Q: The target is nitrilotriacetate monooxygenase component B from Comamonadaceae.

Target sequence: MEPGFDARDLRKAFGRFATGVTVVTTLLPDGQRIGVTANSFTSVSISPPLISWNYRREALGLAAFLQAPHFAVHVLGQHQLHLSPQFASPVADRFVGVELETGFGGVPLIKDCAATFECCQWSTVDAGDHVILLGQVLRYMHSDAPPLVFHAGGYLQWPQAQCA

Starting minibinder: NNSYADFVDEVDAEMFVSGLRAYAEQSPDLSPSKRKRYLEIADEFEEFEEENDPEDITYEELEKFGDAFQKVLLESDDDDQ

This is the structural model for those sequences.
Amino acid sequence: MEPGFDARDLRKAFGRFATGVTVVTTLLPDGQRIGVTANSFTSVSISPPLISWNYRREALGLAAFLQAPHFAVHVLGQHQLHLSPQFASPVADRFVGVELETGFGGVPLIKDCAATFECCQWSTVDAGDHVILLGQVLRYMHSDAPPLVFHAGGYLQWPQAQCA
Amino acid sequence: NNSYADFVDEVDAEMFVSGLRAYAEQSPDLSPSKRKRYLEIADEFEEFEEENDPEDITYEELEKFGDAFQKVLLESDDDDQ
């Protein structure tokens, strides 16, 4: 039995938890590149090295991420704000104008991120109107780039780094 | 059916609109004309969503907003000088 909450208000409540912003990419067997903006990234385990992210069950891209053996999670830097709406946009090719490298399994990698996690599929968990996708990290990088932060339906400007 | 509910990025519409606005408002590198166009796209998309039932929106209707964004994204900032 569901509690009957107002879904819009519940989403506002969820939004009080500030997150980073990620772009998750994969490559289909036919060579099609898929990428999506998401803010549900979580680190899960050190041994084995696992991460998770959540994808809406009704999204057409879910089948791609379930079929593909590899995917990459890109933690966006503040300087990459434009990539957030780009990988959320309704266009045929979200990768236009994006500088890419080729990752494990041929997966497109976005350069200059705050962190990148190249993963193989670990497990999936049905979670109501979403699926939780767990990945085992095969390679990673990180940098000192200030992160892109999402909170309460908006993007925060990152304060200047405290380097003293 | 190619409804908004079937659109891969339906859950990301908020991030598209708020992202366009944040980029237009916060990026130091954008020309005034690009800022204006990004804000116009965000406003038009939001108005379109308010005027239409999500189940009735088609991919073709959404693609015009994506195409407009992509066109602006690919234009050189130097062209306005």

A: All structures and binding effects discussed here are computed, not measured.

Q: The first candidate carries E10K, M15E, G66D and L73K. Binder E10 has no steady partner, M15 meets target V21, T37, F150 and Y155, G66 grazes target P90 and V91, and L73 touches target Q86. What happens to complex formation?

A: It is predicted to be strongly disfavoured, so the starting design remains the parent sequence. No reliable pose emerges. Putting a charge into M15's largely nonpolar site may be costly, though no mutation is isolated.

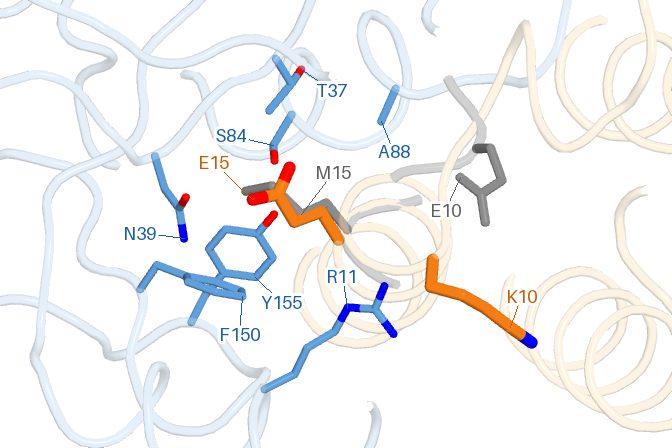
M15E and E10K near target T37, F150 and Y155, with old side chains gray, new ones orange and target residues blue. Each close-up shows one of several predicted models, with close polar atoms joined by dashes; the discussion ignores those that don't recur across predictions.

Q: Next come E14Y, F16Y, G19P and L62F. Binder E14 touches target F150, F16 covers target P85 and A88 through P90, G19 skims target L81, P85 and Y155, and L62 meets target P90. Is this candidate predicted to bind more weakly or more strongly?

A: Much more weakly, by prediction. The binder cannot be placed with confidence. Proline may disrupt helix 2, which supplies much of the interface.

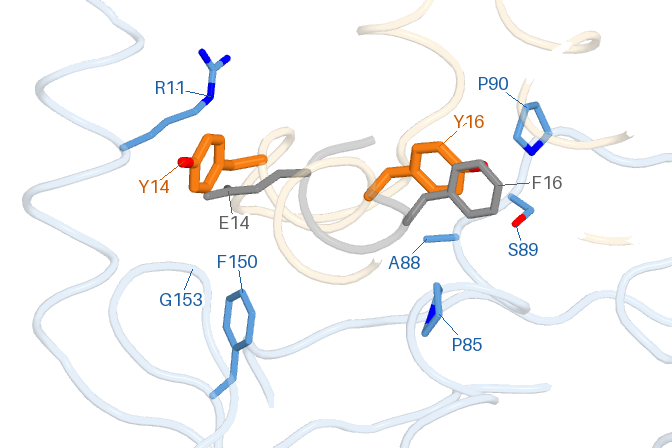
F16Y and E14Y with target P85, A88, P90 and F150.

Q: Is predicted binding gained or reduced with V11Y, S18F, G66I and L74F? Binder V11 lacks a steady contact, S18 hydrogen-bonds to target G153's backbone, G66 grazes target P90 and V91, and L74 touches target V96.

A: Greatly reduced, as modelled. All four side chains grow, so crowding is plausible, but there is no dependable pose to check.

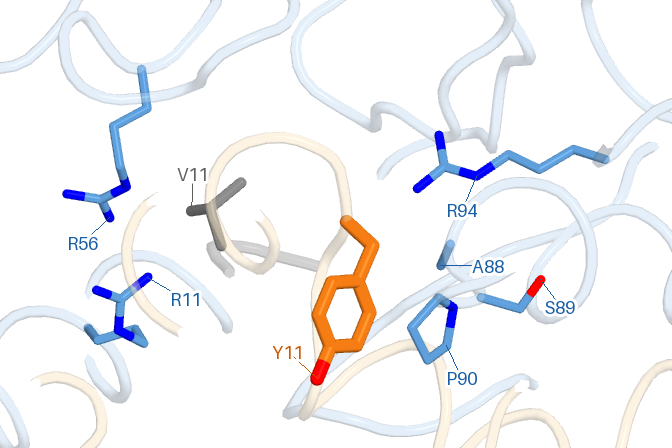
V11Y laid onto the parent's pose, near target R56, A88 and R94.

Q: Consider F7I, E10K, V11I and L20K. Binder F7 rests on target P90 and L20 on target P85, while E10 and V11 have no regular partners. How does complex formation fare?

A: It is predicted to be heavily disfavoured, again without a trustworthy pose. Lysine at position 20 may be a poor substitute for leucine against a proline ring.

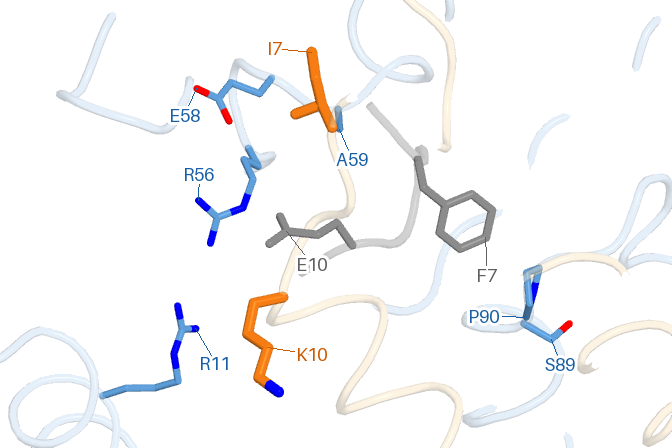
E10K and F7I laid onto the parent's pose, near target R56, E58 and P90.

Q: Binder D9 makes no lasting contact, and L62 touches target P90. Would D9A with L62V make predicted binding weaker or stronger?

A: Probably neither; the prediction is roughly equal, and the parent sequence stays. A9 meets target E58, E10 touches target A59 and forms a salt bridge with target R94, and V11 reaches target A88. The shorter V62 only brushes P90, perhaps offsetting those gains.

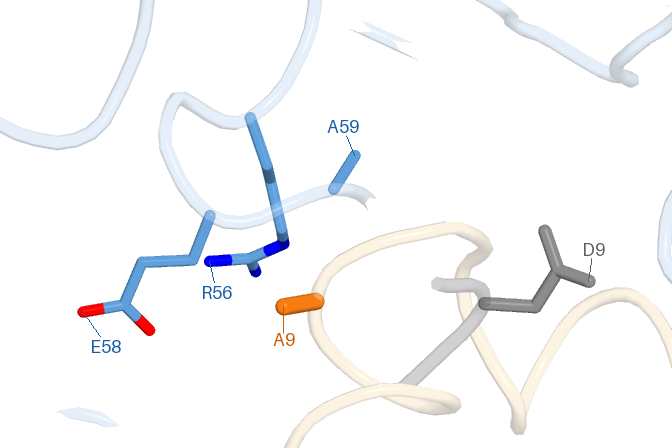
D9A near target R56, E58 and A59, with the old binder laid onto the new pose.

Q: Now L62V, at that P90 contact, joins Q70L. Binder Q70 hydrogen-bonds to target D93's backbone and touches target V96. Is modelled binding gained or reduced?

A: Neither; predicted binding is about unchanged, so neither mutation is kept. V62 holds P90, while L70 lies against target Q86, V91 and V96. The added packing may balance the lost hydrogen bond.

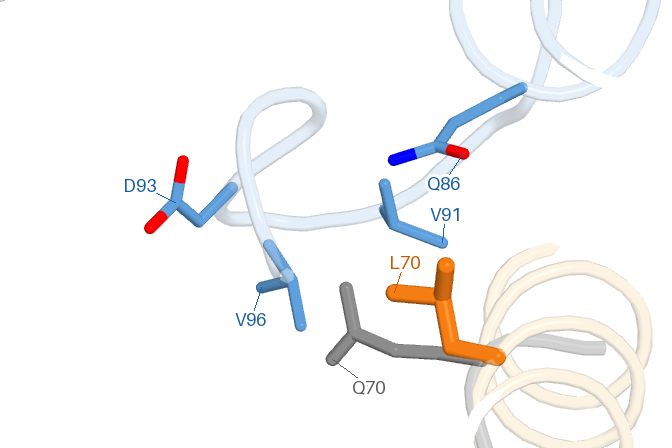
Q70L with target Q86, V91, D93 and V96.

Q: Take A5K, E14N, G19L and G66Y. Binder A5 grazes target E58, E14 touches target F150, and the glycines lightly contact patches around target P85 and P90, respectively. What is the effect on complex formation?

A: It is predicted to be strongly disfavoured. L19 reaches target P85, F150 and Y155, and Y66 meets target P90, but the binder shifts, and its M15 and F16 lose contacts. Bulk replacing the glycines may prevent a close approach.

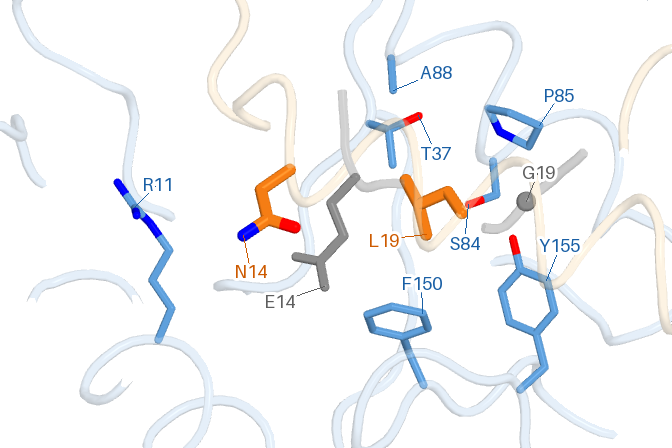
G19L and E14N with target R11, P85, F150 and Y155.

Q: Would S18L with G66V make predicted binding weaker or stronger? Binder S18 bonds to target G153's backbone, and G66 skims target P90 and V91.

A: Weaker, most likely. L18 touches target F150 and G153, and V66 settles against P90 and V91, but the hydrogen bonds from binder positions 18 and 70 disappear. Extra nonpolar contact apparently fails to compensate.

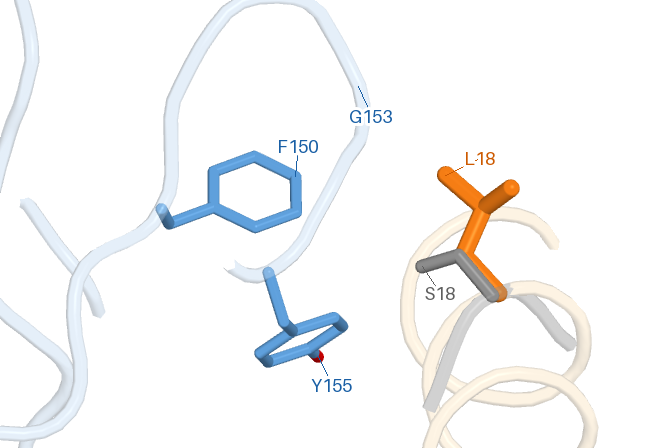
S18L with target F150, G153 and Y155.

Q: Binder D6 brushes target L60, and D9 has no steady partner. Is modelled binding gained or reduced with D6S and D9A?

A: Gained, by prediction, and this becomes the parent sequence. S6 rests on L60, while A9 touches target E58 and bonds through its backbone to target R56. Binder E10 hydrogen-bonds to target Y55 and pairs with target R94, and D12 makes a backbone bond with target A88, although Q70 loses its bond. Removing negative charge near E58 may let helix 1 settle closer. D9A brings no net gain alongside L62V, so credit belongs to the pair.

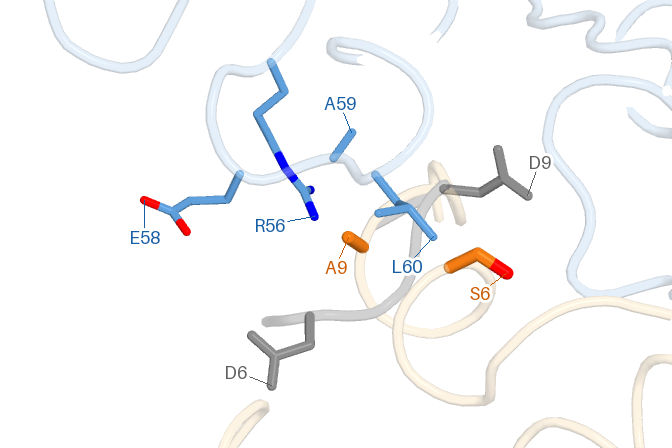
D9A and D6S near target R56, E58 and L60, with the old binder laid onto the new pose.

Q: On this parent, how do G19W and A22T affect complex formation? Binder G19 grazes target L81, P85 and Y155, and A22 sits against target L81 and Y155.

A: It is predicted to be greatly disfavoured. W19 spreads across target residues including V21, P85 and F150, and T22 bonds to target G153's backbone. However, the binder moves and its E10 loses hydrogen bonds. The tryptophan may gain local contact at the expense of overall fit.

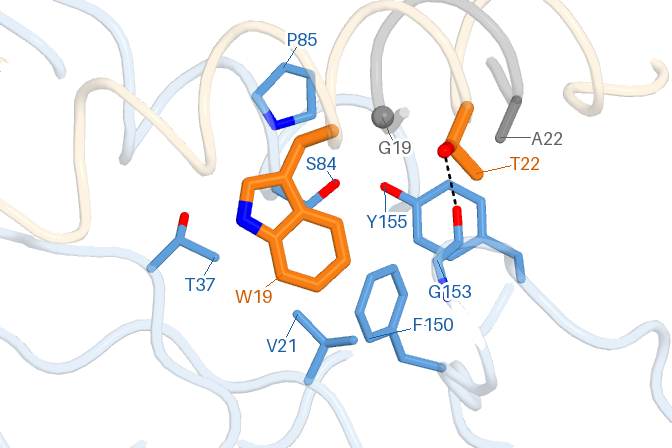
G19W and A22T with target V21, P85, F150, G153 and Y155.

Q: Would F7Y, Y59F, D67L and Q70L make predicted binding weaker or stronger? Binder F7 now just brushes target P90, Q70 touches target V91, and Y59 and D67 lack steady contacts.

A: Stronger, as modelled, and all four enter the parent sequence. Y7 rests on P90 and hydrogen-bonds to target A88's backbone. L67 and L70 meet V91, L70 also touches target Q86, and F59 grazes target V91 and A92. Nonpolar cover for V91 and the new bond may outweigh hydrogen bonds lost by binder A9 and E10, though no single mutation can be credited.

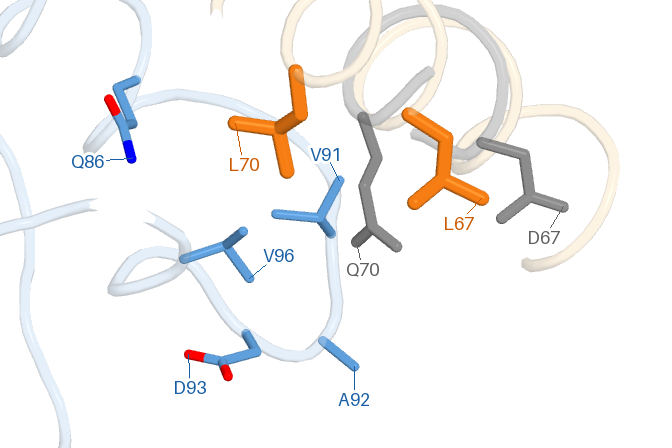
Q70L and D67L with target Q86, V91 and A92.

Q: Binder A9 touches target E58, and Y23 lies against target L81 and H82. Is predicted binding gained or reduced with A9H and Y23N?

A: Reduced, as modelled. N23 keeps both neighbours and bonds to L81's backbone, but H9 finds no steady partner. Binder Y7's hydrogen bond and E10's salt bridge also go, suggesting that helix 1 is unsettled.

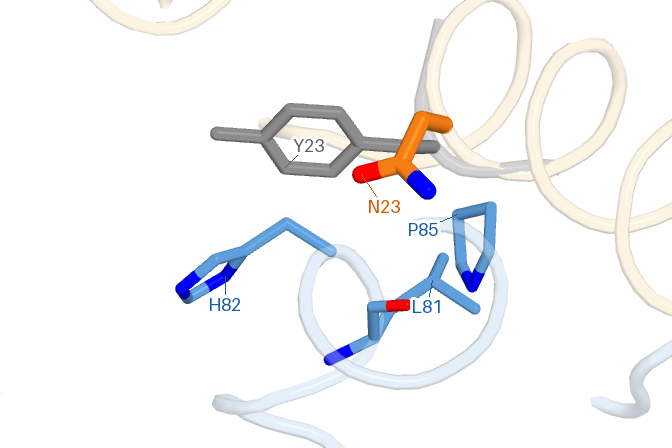
Y23N with target L81, H82 and P85.

Q: What do Q26N and F45L do to complex formation? Binder Q26 touches target L81 and Q157 and bonds to target Y155's backbone, while F45 skims target P90.

A: It is predicted to be strongly disfavoured. N26 only grazes Q157, and L45 has no lasting contact. Asparagine keeps the amide but is one carbon shorter, probably too short for that bond.

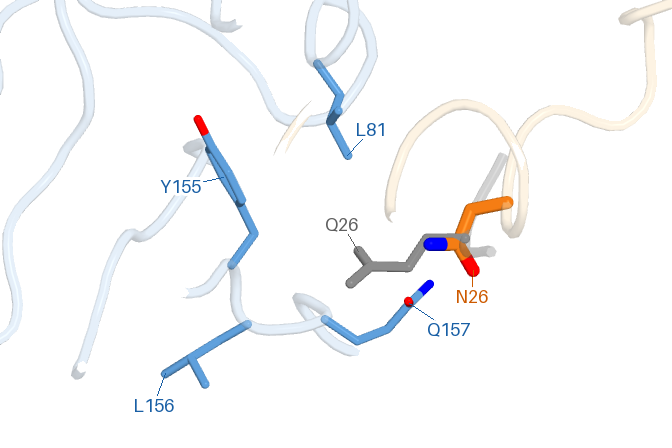
Q26N with target L81, Y155 and Q157.

Q: Next are E10L, Y23V, F69R and L74I. Binder E10 touches target V36 and pairs with target R94, Y23 meets target L81 and H82, F69 covers target P85 and Q86, and L74 brushes target V96 and G97. Is binding expected to be weaker or stronger?

A: Far weaker, most likely. V23 keeps its partners and I74 grazes V96, but L10 and R69 disengage, and binder Y7 and A9 lose contacts too. Losing both a salt bridge and aromatic packing could account for this.

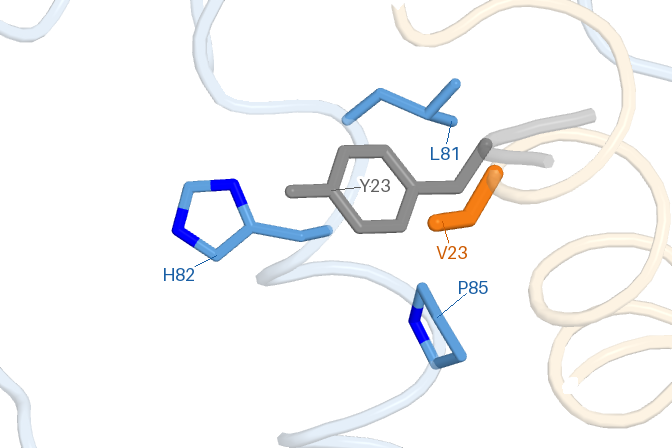
Y23V with target L81, H82 and P85.

Q: Is modelled binding gained or reduced with F16Q and L73H? Binder F16 covers target P85, A88, S89 and P90, and L73 now touches target H82.

A: Sharply reduced, by prediction. H73 keeps H82 and hydrogen-bonds to target Q86, but Q16 holds none of the ring's contacts. A flexible polar side chain probably suits this proline-flanked patch poorly.

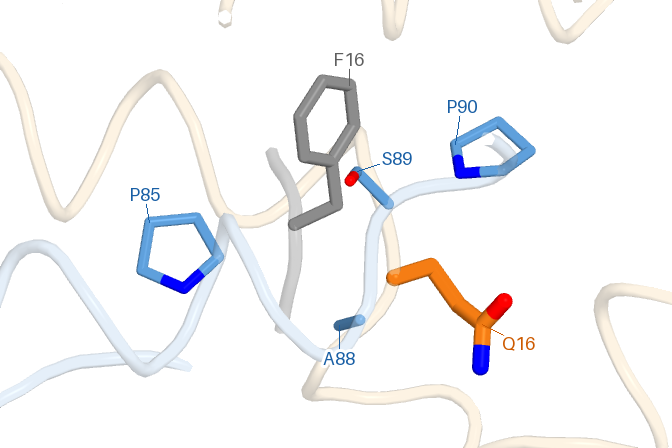
F16Q with target P85, A88, S89 and P90.

Q: Binder S6 rests on target L60, and S18 bonds to target G153's backbone. How does complex formation respond to S6I and S18R?

A: It is predicted to be disfavoured. R18 retains the bond, but I6 leaves L60, the pose changes, and binder Y7 and A9 lose contacts. The larger side chains may not fit the parent's arrangement.

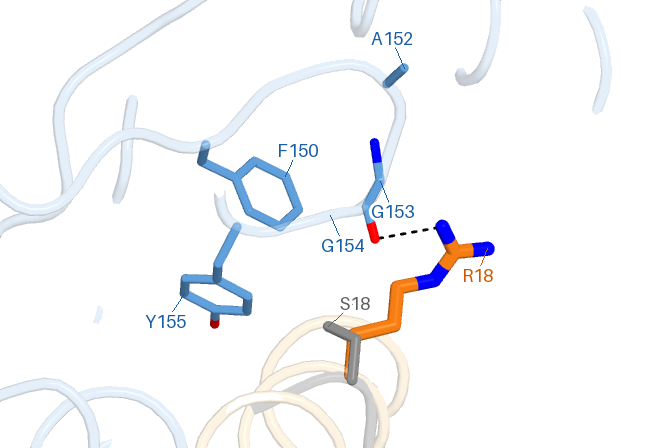
S18R with target F150, G153 and Y155.

Q: Would Y7H, A9G, E63Q and L73A make predicted binding weaker or stronger? Binder Y7 engages target A88 and P90, while A9, E63 and L73 touch target E58, V91 and H82, respectively.

A: Weaker, most likely. H7 meets target L60 instead, G9 and Q63 make only glancing contacts, A73 disengages, and binder E10's salt bridge is lost. Smaller side chains may lack the reach, and glycine may loosen helix 1.

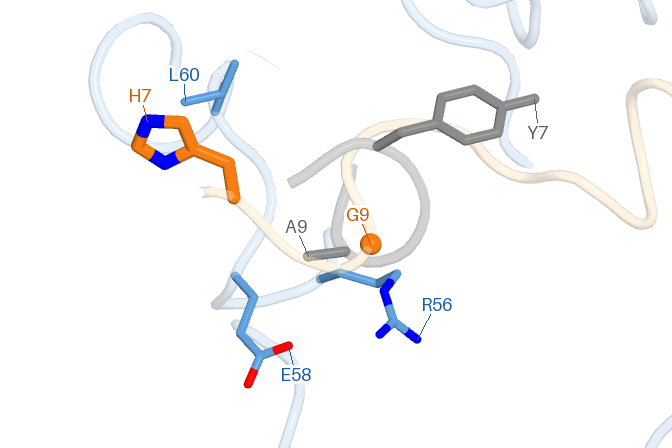
Y7H and A9G near target R56, E58 and L60, with the old binder laid onto the new pose.

Q: Consider E10M, F16I, Y23H and F69N. Binder E10 engages target V36 and R94, F16 the patch between target P85 and P90, Y23 target L81 and H82, and F69 target P85 and Q86. Is predicted binding gained or reduced?

A: Greatly reduced, as modelled. M10 cannot form the salt bridge, I16 keeps only target A88, H23 keeps only H82, and N69 skims target Q86 and S89. The losses probably add up across these helices.

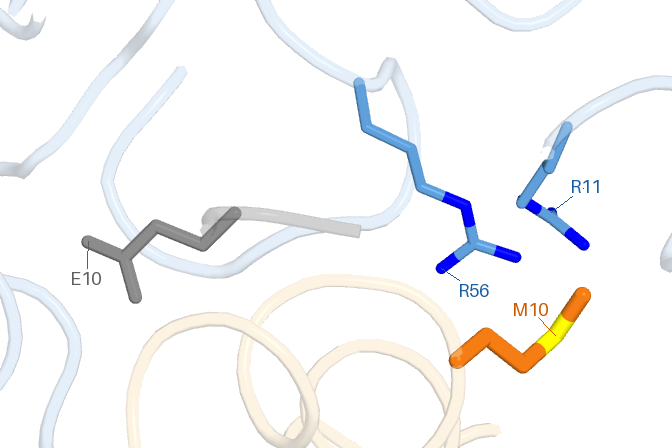
E10M near target R11 and R56, with the old binder laid onto the new pose.

Q: Which design comes out best overall?

A: The one carrying D6S, F7Y, D9A, Y59F, D67L and Q70L. It is predicted to bind far better than the start, with a confidently modelled interface.

Final sequence: NNSYASYVAEVDAEMFVSGLRAYAEQSPDLSPSKRKRYLEIADEFEEFEEENDPEDITFEELEKFGLAFLKVLLESDDDDQ

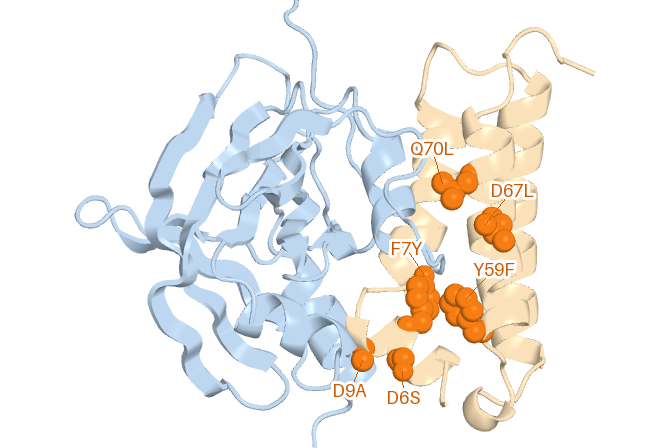
The final complex, with the target pale blue, the binder pale orange and side chains that differ from the start as orange spheres.

Q: What does this target want from a binder?

A: The predictions favour a nonpolar core on binder helix 2: M15 against target V21, T37 and F150, aromatic F16 across target P85 to P90, L20 on target P85, and A22 and Y23 beside target L81. Around it, a small S18 and a long, polar Q26 hydrogen-bond to the target backbone at G153 and Y155.

On helix 1, they favour small, uncharged residues at 6 and 9, tyrosine at 7 to reach target A88's backbone, and glutamate at 10 opposite target R94. On helix 4, they favour leucines at 67 and 70 around target V91, with F69 over target P85 and Q86.

They argue against bulk at binder positions 18, 19 and 66, charged or polar replacements at 15, 16, 20 and 69, and shortening Q26. Because every candidate combines mutations, these preferences are inferences. Added contacts tend not to improve predicted binding when they displace existing ones.